The target is the response regulator of citrate/malate metabolism from Lacticaseibacillus paracasei; its residues are written without a prefix.

Target sequence: MTNILIVEDDPMVQFIHRNYLEKIGTFDTIYSSETIAEAKKLLSSRSIQLVLLDIRLKDGNGIDFLTDLRRTKQTVDVILITAANEVNIVNVDVS

Starting binder, an antibody Fv whose heavy (H:) and light (L:) chains are each numbered sequentially from 1: VH: QVQLVQSGAEVKKPGASVKVSCKASGYTFTDYFFNWVRQAPGQGLEWIGWIYLSSGSTKYNEKFKGRVTMTRDTSISTAYMELSRLRSDDTAVYYCATLYFEGRRVRDYWGQGTLVTVSS VL: DIQMTQSPSSLSASVGDRVTITCKASQNFLAFLAWFQQKPGKAPKALIYSIDRLMSGVPSRFSGSGSGTDFTLTISSLQPEDFATYYCQQLGSNDATFGQGTKLEIK

Predicted structure:
Amino acid sequence: MTNILIVEDDPMVQFIHRNYLEKIGTFDTIYSSETIAEAKKLLSSRSIQLVLLDIRLKDGNGIDFLTDLRRTKQTVDVILITAANEVNIVNVDVS
Amino acid sequence: QVQLVQSGAEVKKPGASVKVSCKASGYTFTDYFFNWVRQAPGQGLEWIGWIYLSSGSTKYNEKFKGRVTMTRDTSISTAYMELSRLRSDDTAVYYCATLYFEGRRVRDYWGQGTLVTVSS
Amino acid sequence: DIQMTQSPSSLSASVGDRVTITCKASQNFLAFLAWFQQKPGKAPKALIYSIDRLMSGVPSRFSGSGSGTDFTLTISSLQPEDFATYYCQQLGSNDATFGQGTKLEIK
Repeated sequence: MTNILIVEDDPMVQFIHRNYLEKIGTFDTIYSSETIAEAKKLLSSRSIQLVLLDIRLKDGNGIDFLTDLRRTKQTVDVILITAANEVNIVNVDVS
Repeated sequence: QVQLVQSGAEVKKPGASVKVSCKASGYTFTDYFFNWVRQAPGQGLEWIGWIYLSSGSTKYNEKFKGRVTMTRDTSISTAYMELSRLRSDDTAVYYCATLYFEGRRVRDYWGQGTLVTVSS
Repeated sequence: DIQMTQSPSSLSASVGDRVTITCKASQNFLAFLAWFQQKPGKAPKALIYSIDRLMSGVPSRFSGSGSGTDFTLTISSLQPEDFATYYCQQLGSNDATFGQGTKLEIK
């Protein structure tokens, strides 16, 4: 069972990422959040194993969020999204 | 079953504004994009912009920035596109359209189109 | 902004023919490309989304392919009801541009 959380403040980019994840087809539940605050709430209340994270968000920096996950010893893997128009997904193993 | 129903045809003079509505029915107003697309007579499709109905967030084609405003009223499941300072080359059929996930698959719906004629 | 260029701009073919229409992006984009069919006086309808995924209810003679900047819509055995204009569209973070269209006429 693999649940994934998309953290992305652009809703069209969220839709495109969700489509990509559905095309892979191996995920059970795909959660979405537009803000770090929503993401933290979902991580504390839902079973999530993987986070697809935009490093630039309107309520904070994605790198700072990643640092918080490492500090709290969360056992969630994170994929960073760093490109604006030509998505280059950078896999970052956080543990 | 989802339907997108648009407001009726309009005739406008140059310099006026037009506001086209698009009402979603058969559906709870939720996390959808309404794209606005136009088609001038004998021409192709031209993307104007989108509005994300949940938050009201928008993106506009640069060609229309400064002349287009997209809004919505979630209480009546309706999106609006307003185009100001109309010119004769704004004569077109204006469509609203949405793409959304129904379960794991994407679905599309298009409104019937609204003819806007700009003539002196 | 990403420009989408379709080829050909018009095409005549016979029932039963295999038809291909191409769409080229000016640069790489998020990998969401859709194909639409539009008949005269009607709103467009999507045939293909995400490059190669068939919309529900679309006949299996339609297929999509491509990668990077080059994409193709194929009709494997043309039917009389396939007379229409076809558009590709890319969806991206900043825009959602259409190709200029390809008019398909049945001989």

All structures and binding outcomes below were computed; none was measured in the laboratory.

## Trial 1: H:Y52→E + H:L99→S

Computed for H:Y52→E + H:L99→S: much weaker predicted binding to the target. The best design so far was still the starting one. H:Y52, in CDR-H2, had packed against target P11, and H:L99, in CDR-H3, against target F15. With both mutations in place, the model gave no placement reliable enough to read new contacts. A likely reason is that a charged and a small polar side chain replaced two that had packed on nonpolar residues, though the pair cannot be separated here.

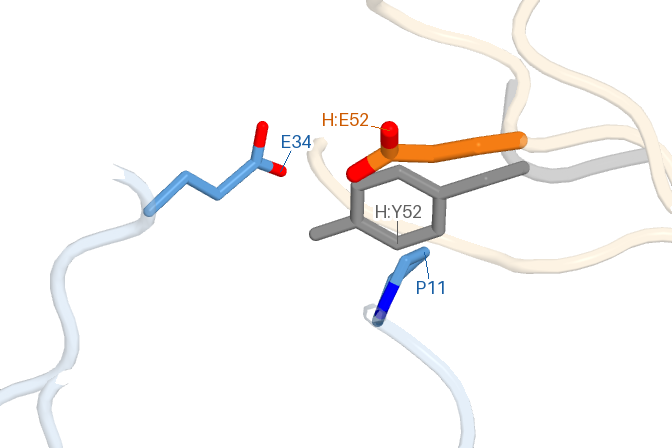
H:Y52→E laid onto the earlier design's pose, with the old side chain gray, the new one orange, and target P11 and E34 blue. Dashes in these pictures mark polar contacts in a single prediction; the text goes by what most predictions agree on, which may be fewer bonds.

## Trial 2: H:F101→Y + L:F29→I

The verdict on H:F101→Y + L:F29→I was strongly reduced binding, as predicted, and neither mutation was kept. H:F101, in CDR-H3, had packed across target F15, R18, N19 and E22, a helical stretch. L:F29, in CDR-L1, had only grazed N85 and E86. The variant's own pose was too uncertain to interpret, so the contacts explain neither the size of the loss nor which mutation caused it.

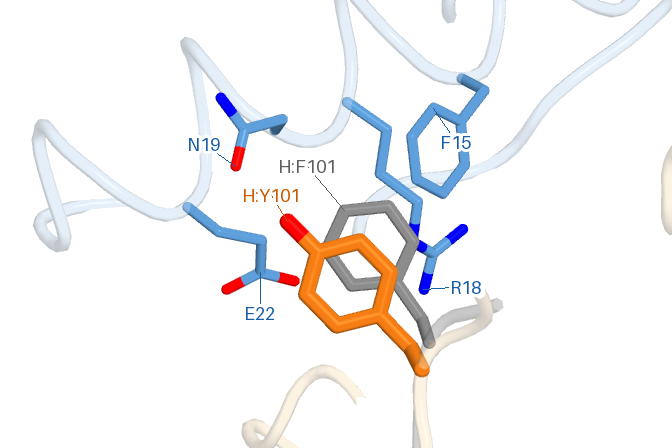
H:F101→Y laid onto the earlier design's pose, with target F15, R18, N19 and E22.

## Trial 3: H:V106→I

H:V106→I within the binding region of the binder was predicted to favor binding to the target, and it was carried forward as the new best design so far. This CDR-H3 residue packed on target F15 both before and after. Nearby, H:S57 gained packing on P11, while H:F101 lost its contact with E22. The gain probably reflects the larger nonpolar side chain of isoleucine, which offers more surface to an aromatic neighbor.

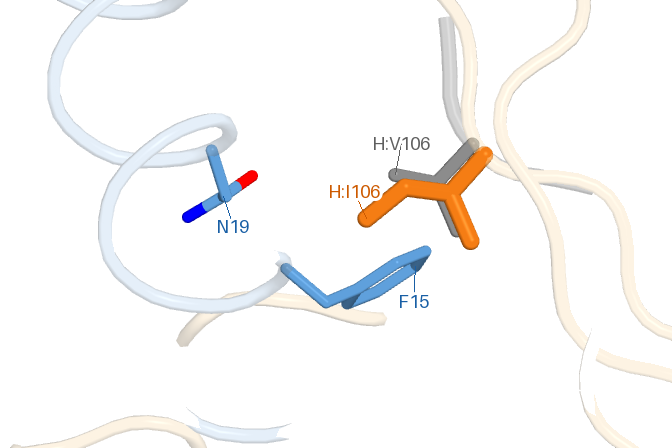
H:V106→I, with target F15 and N19.

## Trial 4: L:A31→S

Computed for L:A31→S: essentially unaltered predicted binding to the target. The best design so far did not change. L:A31, in CDR-L1, had no steady contact with the target; as serine, the residue formed a hydrogen bond to Y20 through its backbone. The added hydroxyl was therefore not the group making that bond, and the new contact brought no predicted benefit.

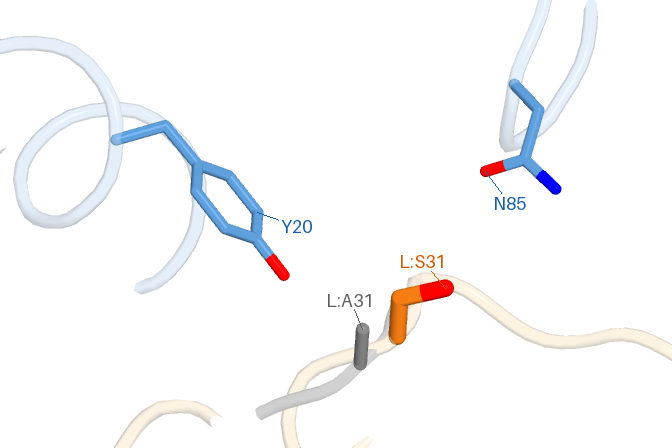
L:A31→S, with target Y20 and N85.

## Trial 5: H:L99→E

The verdict on H:L99→E was strongly reduced binding in the prediction, and the mutation was dropped. In the best design so far, H:L99 packed on target M12 and F15, both nonpolar. No trustworthy pose was obtained for the glutamate variant. Placing a negative charge where a greasy side chain had sat is the plausible cause, and here the mutation stood alone.

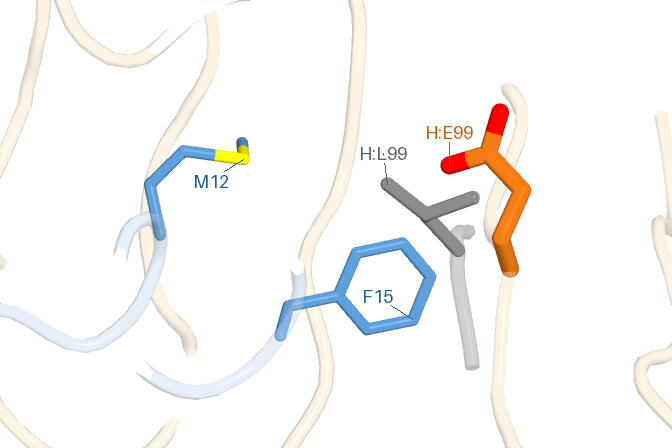
H:L99→E, with target M12 and F15.

## Trial 6: L:G92→S

L:G92→S within the binding region of the binder was predicted to have a roughly neutral influence on binding to the target, so it was not adopted. This CDR-L3 position touched target M12 and I16 only lightly, before and after. Elsewhere, the side chain of H:R104 gained a hydrogen bond to the backbone of D28, while L:F32 lost packing on I16 and L:S50 lost its side-chain hydrogen bond to K23. A small side chain at a lightly used position would be expected to matter little.

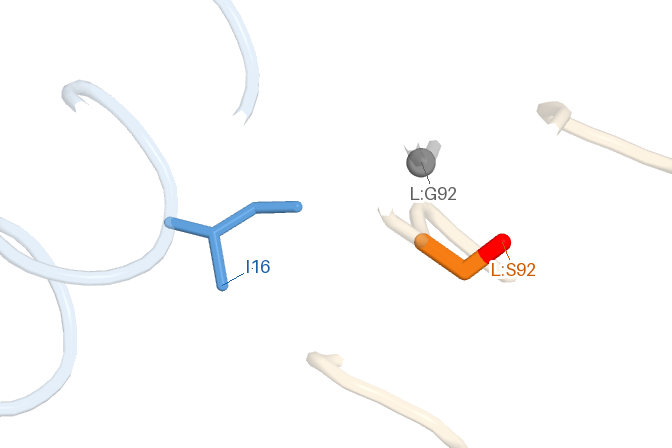
L:G92→S, with target I16.

## Trial 7: H:R104→H

Computed for H:R104→H: about the same predicted binding to the target. The best design so far kept its arginine. From CDR-H3, H:R104 had packed on target E22, formed a salt bridge with it, and hydrogen-bonded to the backbone of F27. Histidine lost the salt bridge and the F27 bond but kept packing on E22 and hydrogen-bonded to it; H:F101 also regained contact with E22. These retained and regained contacts may have offset the losses.

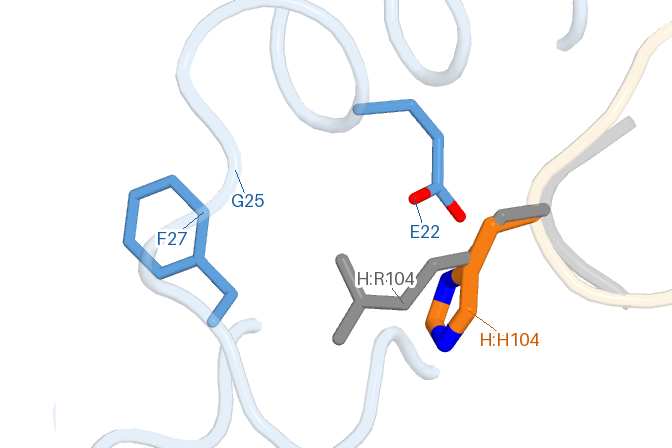
H:R104→H, with target E22, G25 and F27.

## Trial 8: H:R104→N + L:S50→T

The verdict on H:R104→N + L:S50→T was strongly reduced binding, again a prediction, and the best design so far stood. H:R104 made the E22 and F27 contacts just described. L:S50, in CDR-L2, hydrogen-bonded to target N19 and K23 through its side chain and to K23 through its backbone. No dependable pose emerged for the double mutant. Asparagine is shorter than arginine and uncharged, which may have contributed, but the loss cannot be assigned to either mutation.

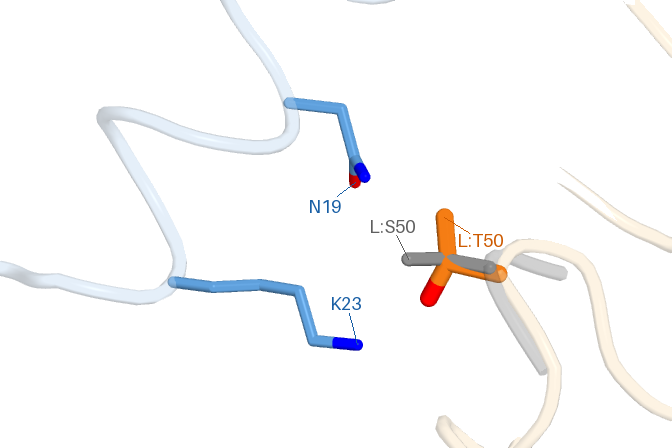
L:S50→T laid onto the earlier design's pose, with target N19 and K23.

## Trial 9: H:F101→Y

H:F101→Y within the binding region of the binder was predicted to disfavor binding to the target, and phenylalanine was retained. Tyrosine still packed on target F15, R18 and N19, and it added packing on E22 and a hydrogen bond to N19. L:L91 gained packing on F15, but H:S57 lost P11 and L:S50 lost its side-chain bond to K23. One possible reading is that the added polar hydroxyl cost more than its new bond returned.

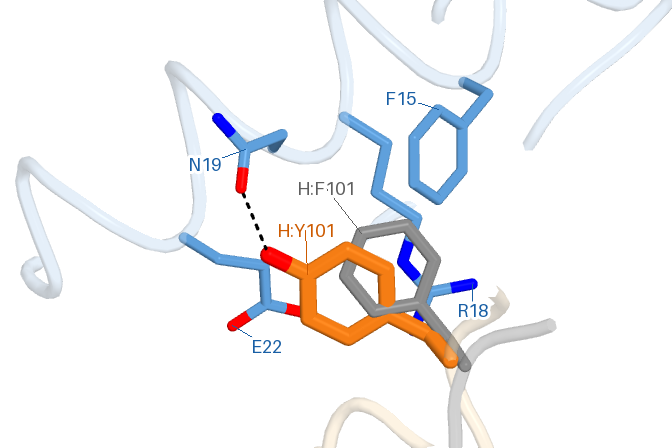
H:F101→Y, with target F15, R18, N19 and E22.

## Trial 10: H:L99→V + H:F101→Y

Computed for H:L99→V + H:F101→Y: much weaker predicted binding to the target. Neither mutation was carried forward. Valine at H:99 kept target F15 but lost M12. Tyrosine at H:101 packed as in the previous trial and bonded to N19 through both side chain and backbone. L:R53 gained a bond to N19; H:S57 lost P11, H:G103 lost its backbone bond to R18, and H:R104 lost packing on E22. Since H:F101→Y alone was predicted to do less harm, the shorter valine probably added to the loss.

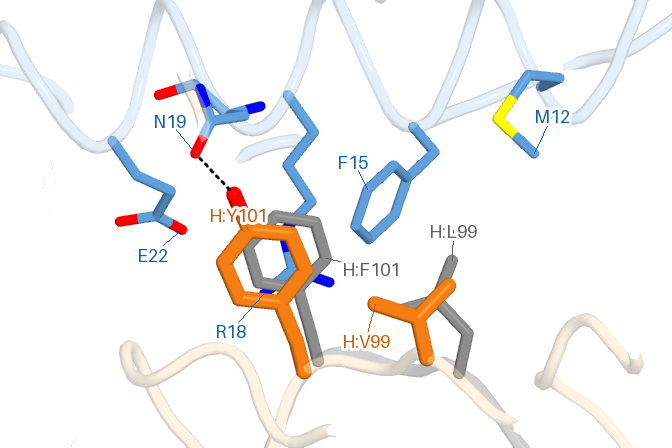
H:L99→V + H:F101→Y, with target M12, F15, R18, N19 and E22.

## Trial 11: H:I106→T + L:G92→Y

The verdict on H:I106→T + L:G92→Y was strongly reduced predicted binding, leaving the best design so far in place. Threonine at H:106 merely brushed target F15, where isoleucine had packed. Tyrosine at L:92 gained packing on V13, I16 and N85. H:S57 lost P11, H:G103 lost its bond to R18, and L:S50 lost its side-chain bond to K23. The weaker nonpolar contact at H:106 is a plausible contributor, but the two mutations were not tested apart.

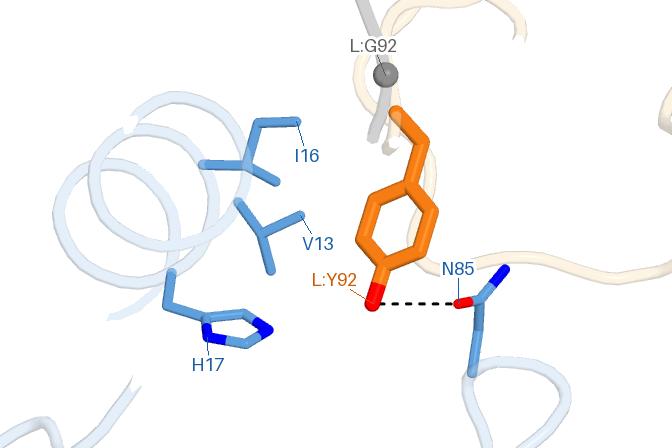
L:G92→Y, with target V13, I16, H17 and N85.

## Trial 12: L:F32→A

L:F32→A within the binding region of the binder was predicted to disfavor binding to the target strongly, so the phenylalanine stayed. L:F32, in CDR-L1, had packed on target F15, I16 and N19. The alanine variant had no pose firm enough to describe. The likely cause is lost bulk: alanine is too small to fill the space of a phenylalanine ring.

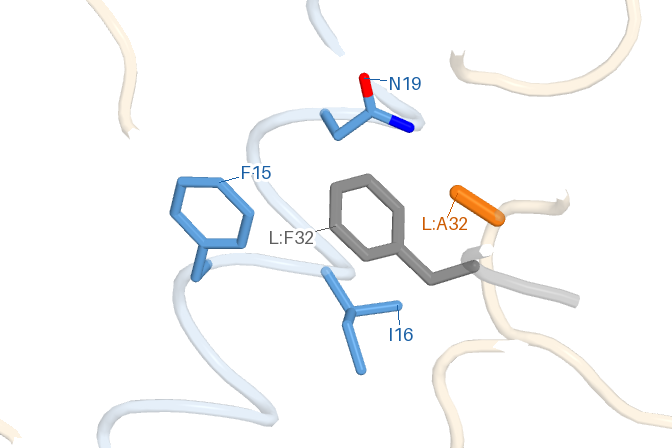
L:F32→A, with target F15, I16 and N19.

## Trial 13: L:S50→F

Computed for L:S50→F: much weaker predicted binding to the target. Serine remained in the best design so far. Phenylalanine packed on target N19, Y20 and K23, but the serine's hydrogen bonds to N19 and K23 were gone. H:F101 gained E22 and H:S57 lost P11. More packing did not rescue the design, perhaps because a bulky nonpolar ring suits this polar spot poorly.

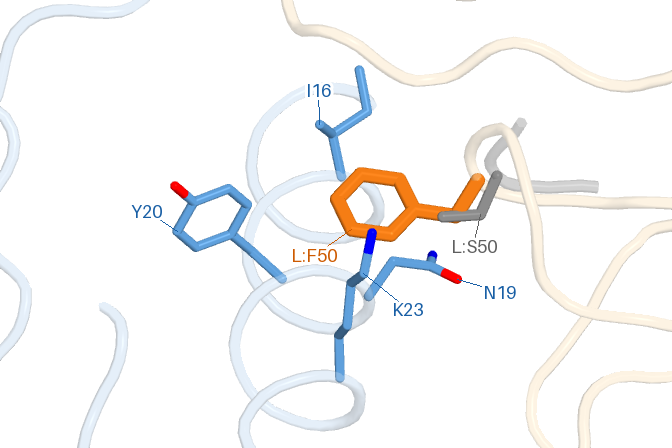
L:S50→F, with target I16, N19, Y20 and K23.

## Trial 14: H:Y100→I + H:R104→H

The verdict on H:Y100→I + H:R104→H was strongly reduced binding by prediction, and both mutations were left out. H:Y100, in CDR-H3, had only skimmed target F15; isoleucine made no steady contact. Histidine at H:104 again kept E22 but lost the salt bridge and the bond to F27. H:F101 gained E22, while H:G103 lost its bond to R18 and L:S50 its side-chain bond to K23. Because H:R104→H alone was predicted to be neutral, H:Y100→I seems to bring the trouble, though its slight contact does not explain why.

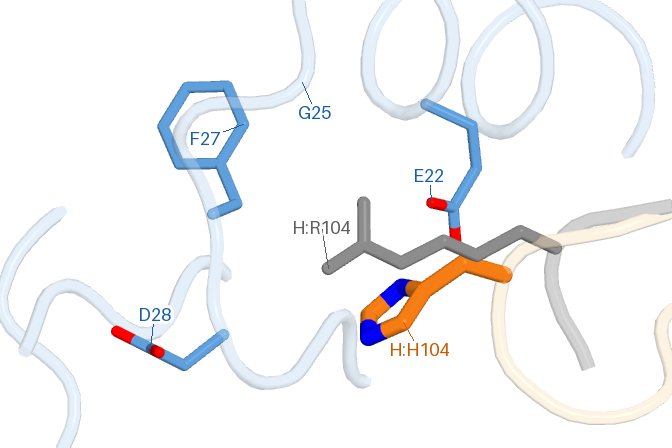
H:R104→H, with target E22, G25, F27 and D28.

## Trial 15: H:S55→Q + H:R104→G

H:S55→Q + H:R104→G within the binding region of the binder was predicted to disfavor binding to the target, and the best design so far was unchanged. H:55, in CDR-H2, brushed target E34 with either residue. Glycine at H:104 barely reached E22 and lost the salt bridge and the bond to F27. H:S57 also lost P11, and H:G103 its bond to R18. The missing arginine side chain is a reasonable suspect, but the pair was not separated.

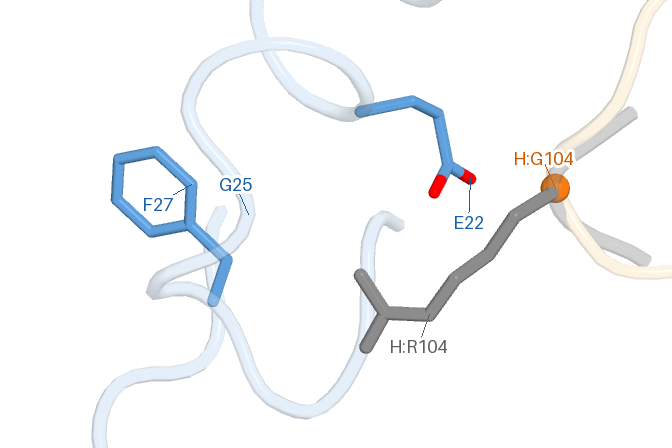
H:R104→G, with target E22, G25 and F27.

## Trial 16: H:F33→Y

Computed for H:F33→Y: much weaker predicted binding to the target. Phenylalanine was kept. H:F33, in CDR-H1, had packed on target P11, M12 and F15, and no reliable pose was available for tyrosine. The ring is preserved by this mutation, so the added polar hydroxyl in a nonpolar contact is the likely problem.

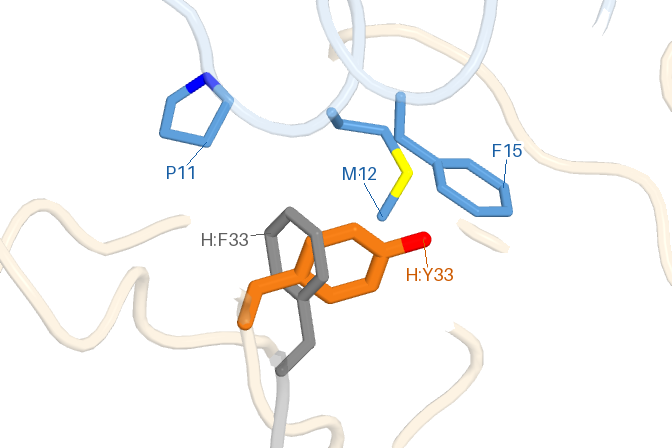
H:F33→Y, with target P11, M12 and F15.

## Trial 17: H:F29→S + L:F32→I

The verdict on H:F29→S + L:F32→I was improved predicted binding, and both mutations entered the new best design so far. H:29, in CDR-H1, had no steady target contact before or after. Isoleucine at L:32 kept the packing on target F15, I16 and N19. H:I106 gained packing on N19, while L:S50 lost its side-chain bond to K23. Isoleucine may be bulky enough to hold the L:32 contact where alanine was not, but the gain cannot be divided between the two mutations.

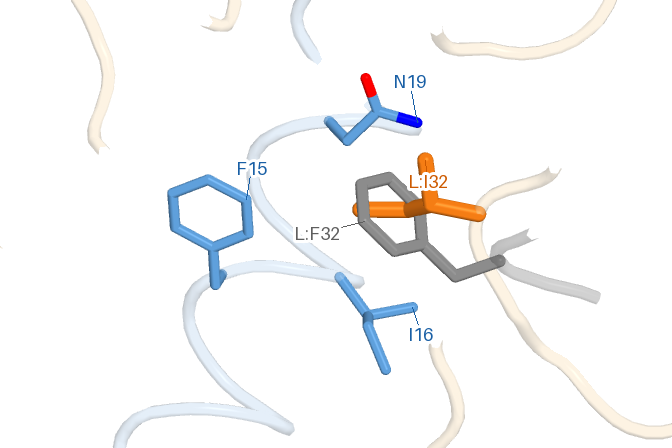
L:F32→I, with target F15, I16 and N19.

## Trial 18: H:Y100→R

H:Y100→R within the binding region of the binder was predicted to have a near-neutral influence on binding to the target, so it was not carried forward. Both tyrosine and arginine only grazed target F15. With so little contact to lose, a small effect is unsurprising.

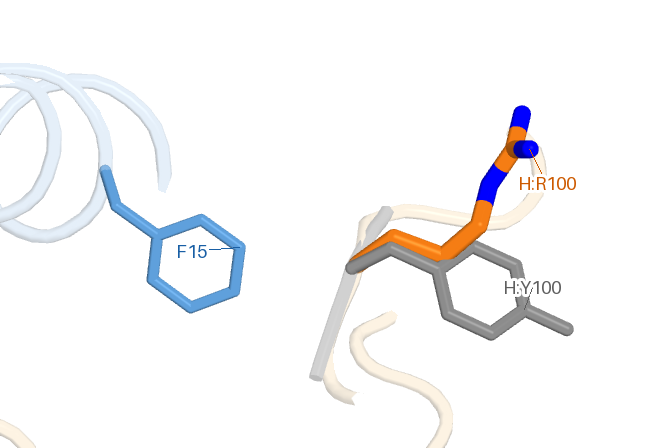
H:Y100→R, with target F15.

## The overall best design

The best design overall came from trial 17. It carries H:V106→I, H:F29→S and L:F32→I, and was predicted to bind far better than the start, with moderate confidence in its modelled interface.

Final binder, heavy and light chains: VH: QVQLVQSGAEVKKPGASVKVSCKASGYTSTDYFFNWVRQAPGQGLEWIGWIYLSSGSTKYNEKFKGRVTMTRDTSISTAYMELSRLRSDDTAVYYCATLYFEGRRIRDYWGQGTLVTVSS VL: DIQMTQSPSSLSASVGDRVTITCKASQNFLAILAWFQQKPGKAPKALIYSIDRLMSGVPSRFSGSGSGTDFTLTISSLQPEDFATYYCQQLGSNDATFGQGTKLEIK

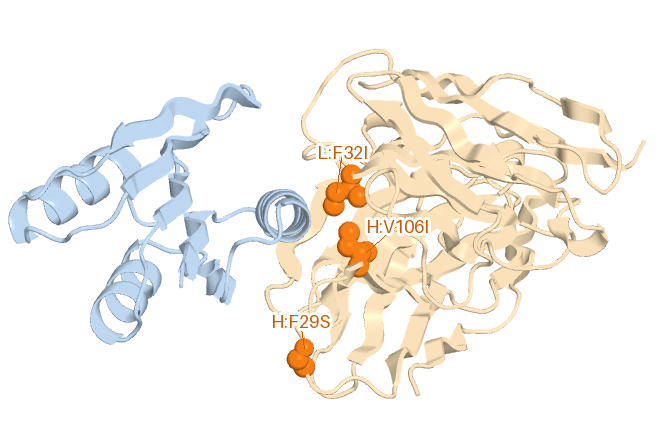
The whole final complex, with the target pale blue, the binder pale orange, and the side chains that differ from the start as orange spheres.

## What this target wants from a binder

The predictions favor a nonpolar core against target P11, M12, F15 and I16. H:F33 and H:F101 are best left as phenylalanine, since tyrosine was predicted to be worse at each. H:L99 should stay nonpolar and probably leucine-sized: glutamate alone failed in the prediction, and serine and valine did so in company. H:106 favors isoleucine over valine, with threonine doubtful. L:32 needs bulk; isoleucine came with a gain, alanine with a large loss.

Around this core, the predictions favor polar partners. L:S50 bonds to N19 and K23, and phenylalanine there was strongly disfavored; threonine was tried only alongside another mutation. H:R104 pairs with E22, and histidine was tolerated, while asparagine and glycine came with losses in pairs. H:K59 with D10 and L:D52 with K23 form further modelled salt bridges, but neither was tested by mutation.

Avoid charge in the nonpolar core, and do not count contacts as proof of gain: H:F101→Y and L:S50→F added some and were still predicted to be worse. Lightly used positions such as L:G92 and H:Y100 tolerated certain single changes, but that tolerance may not extend to every side chain.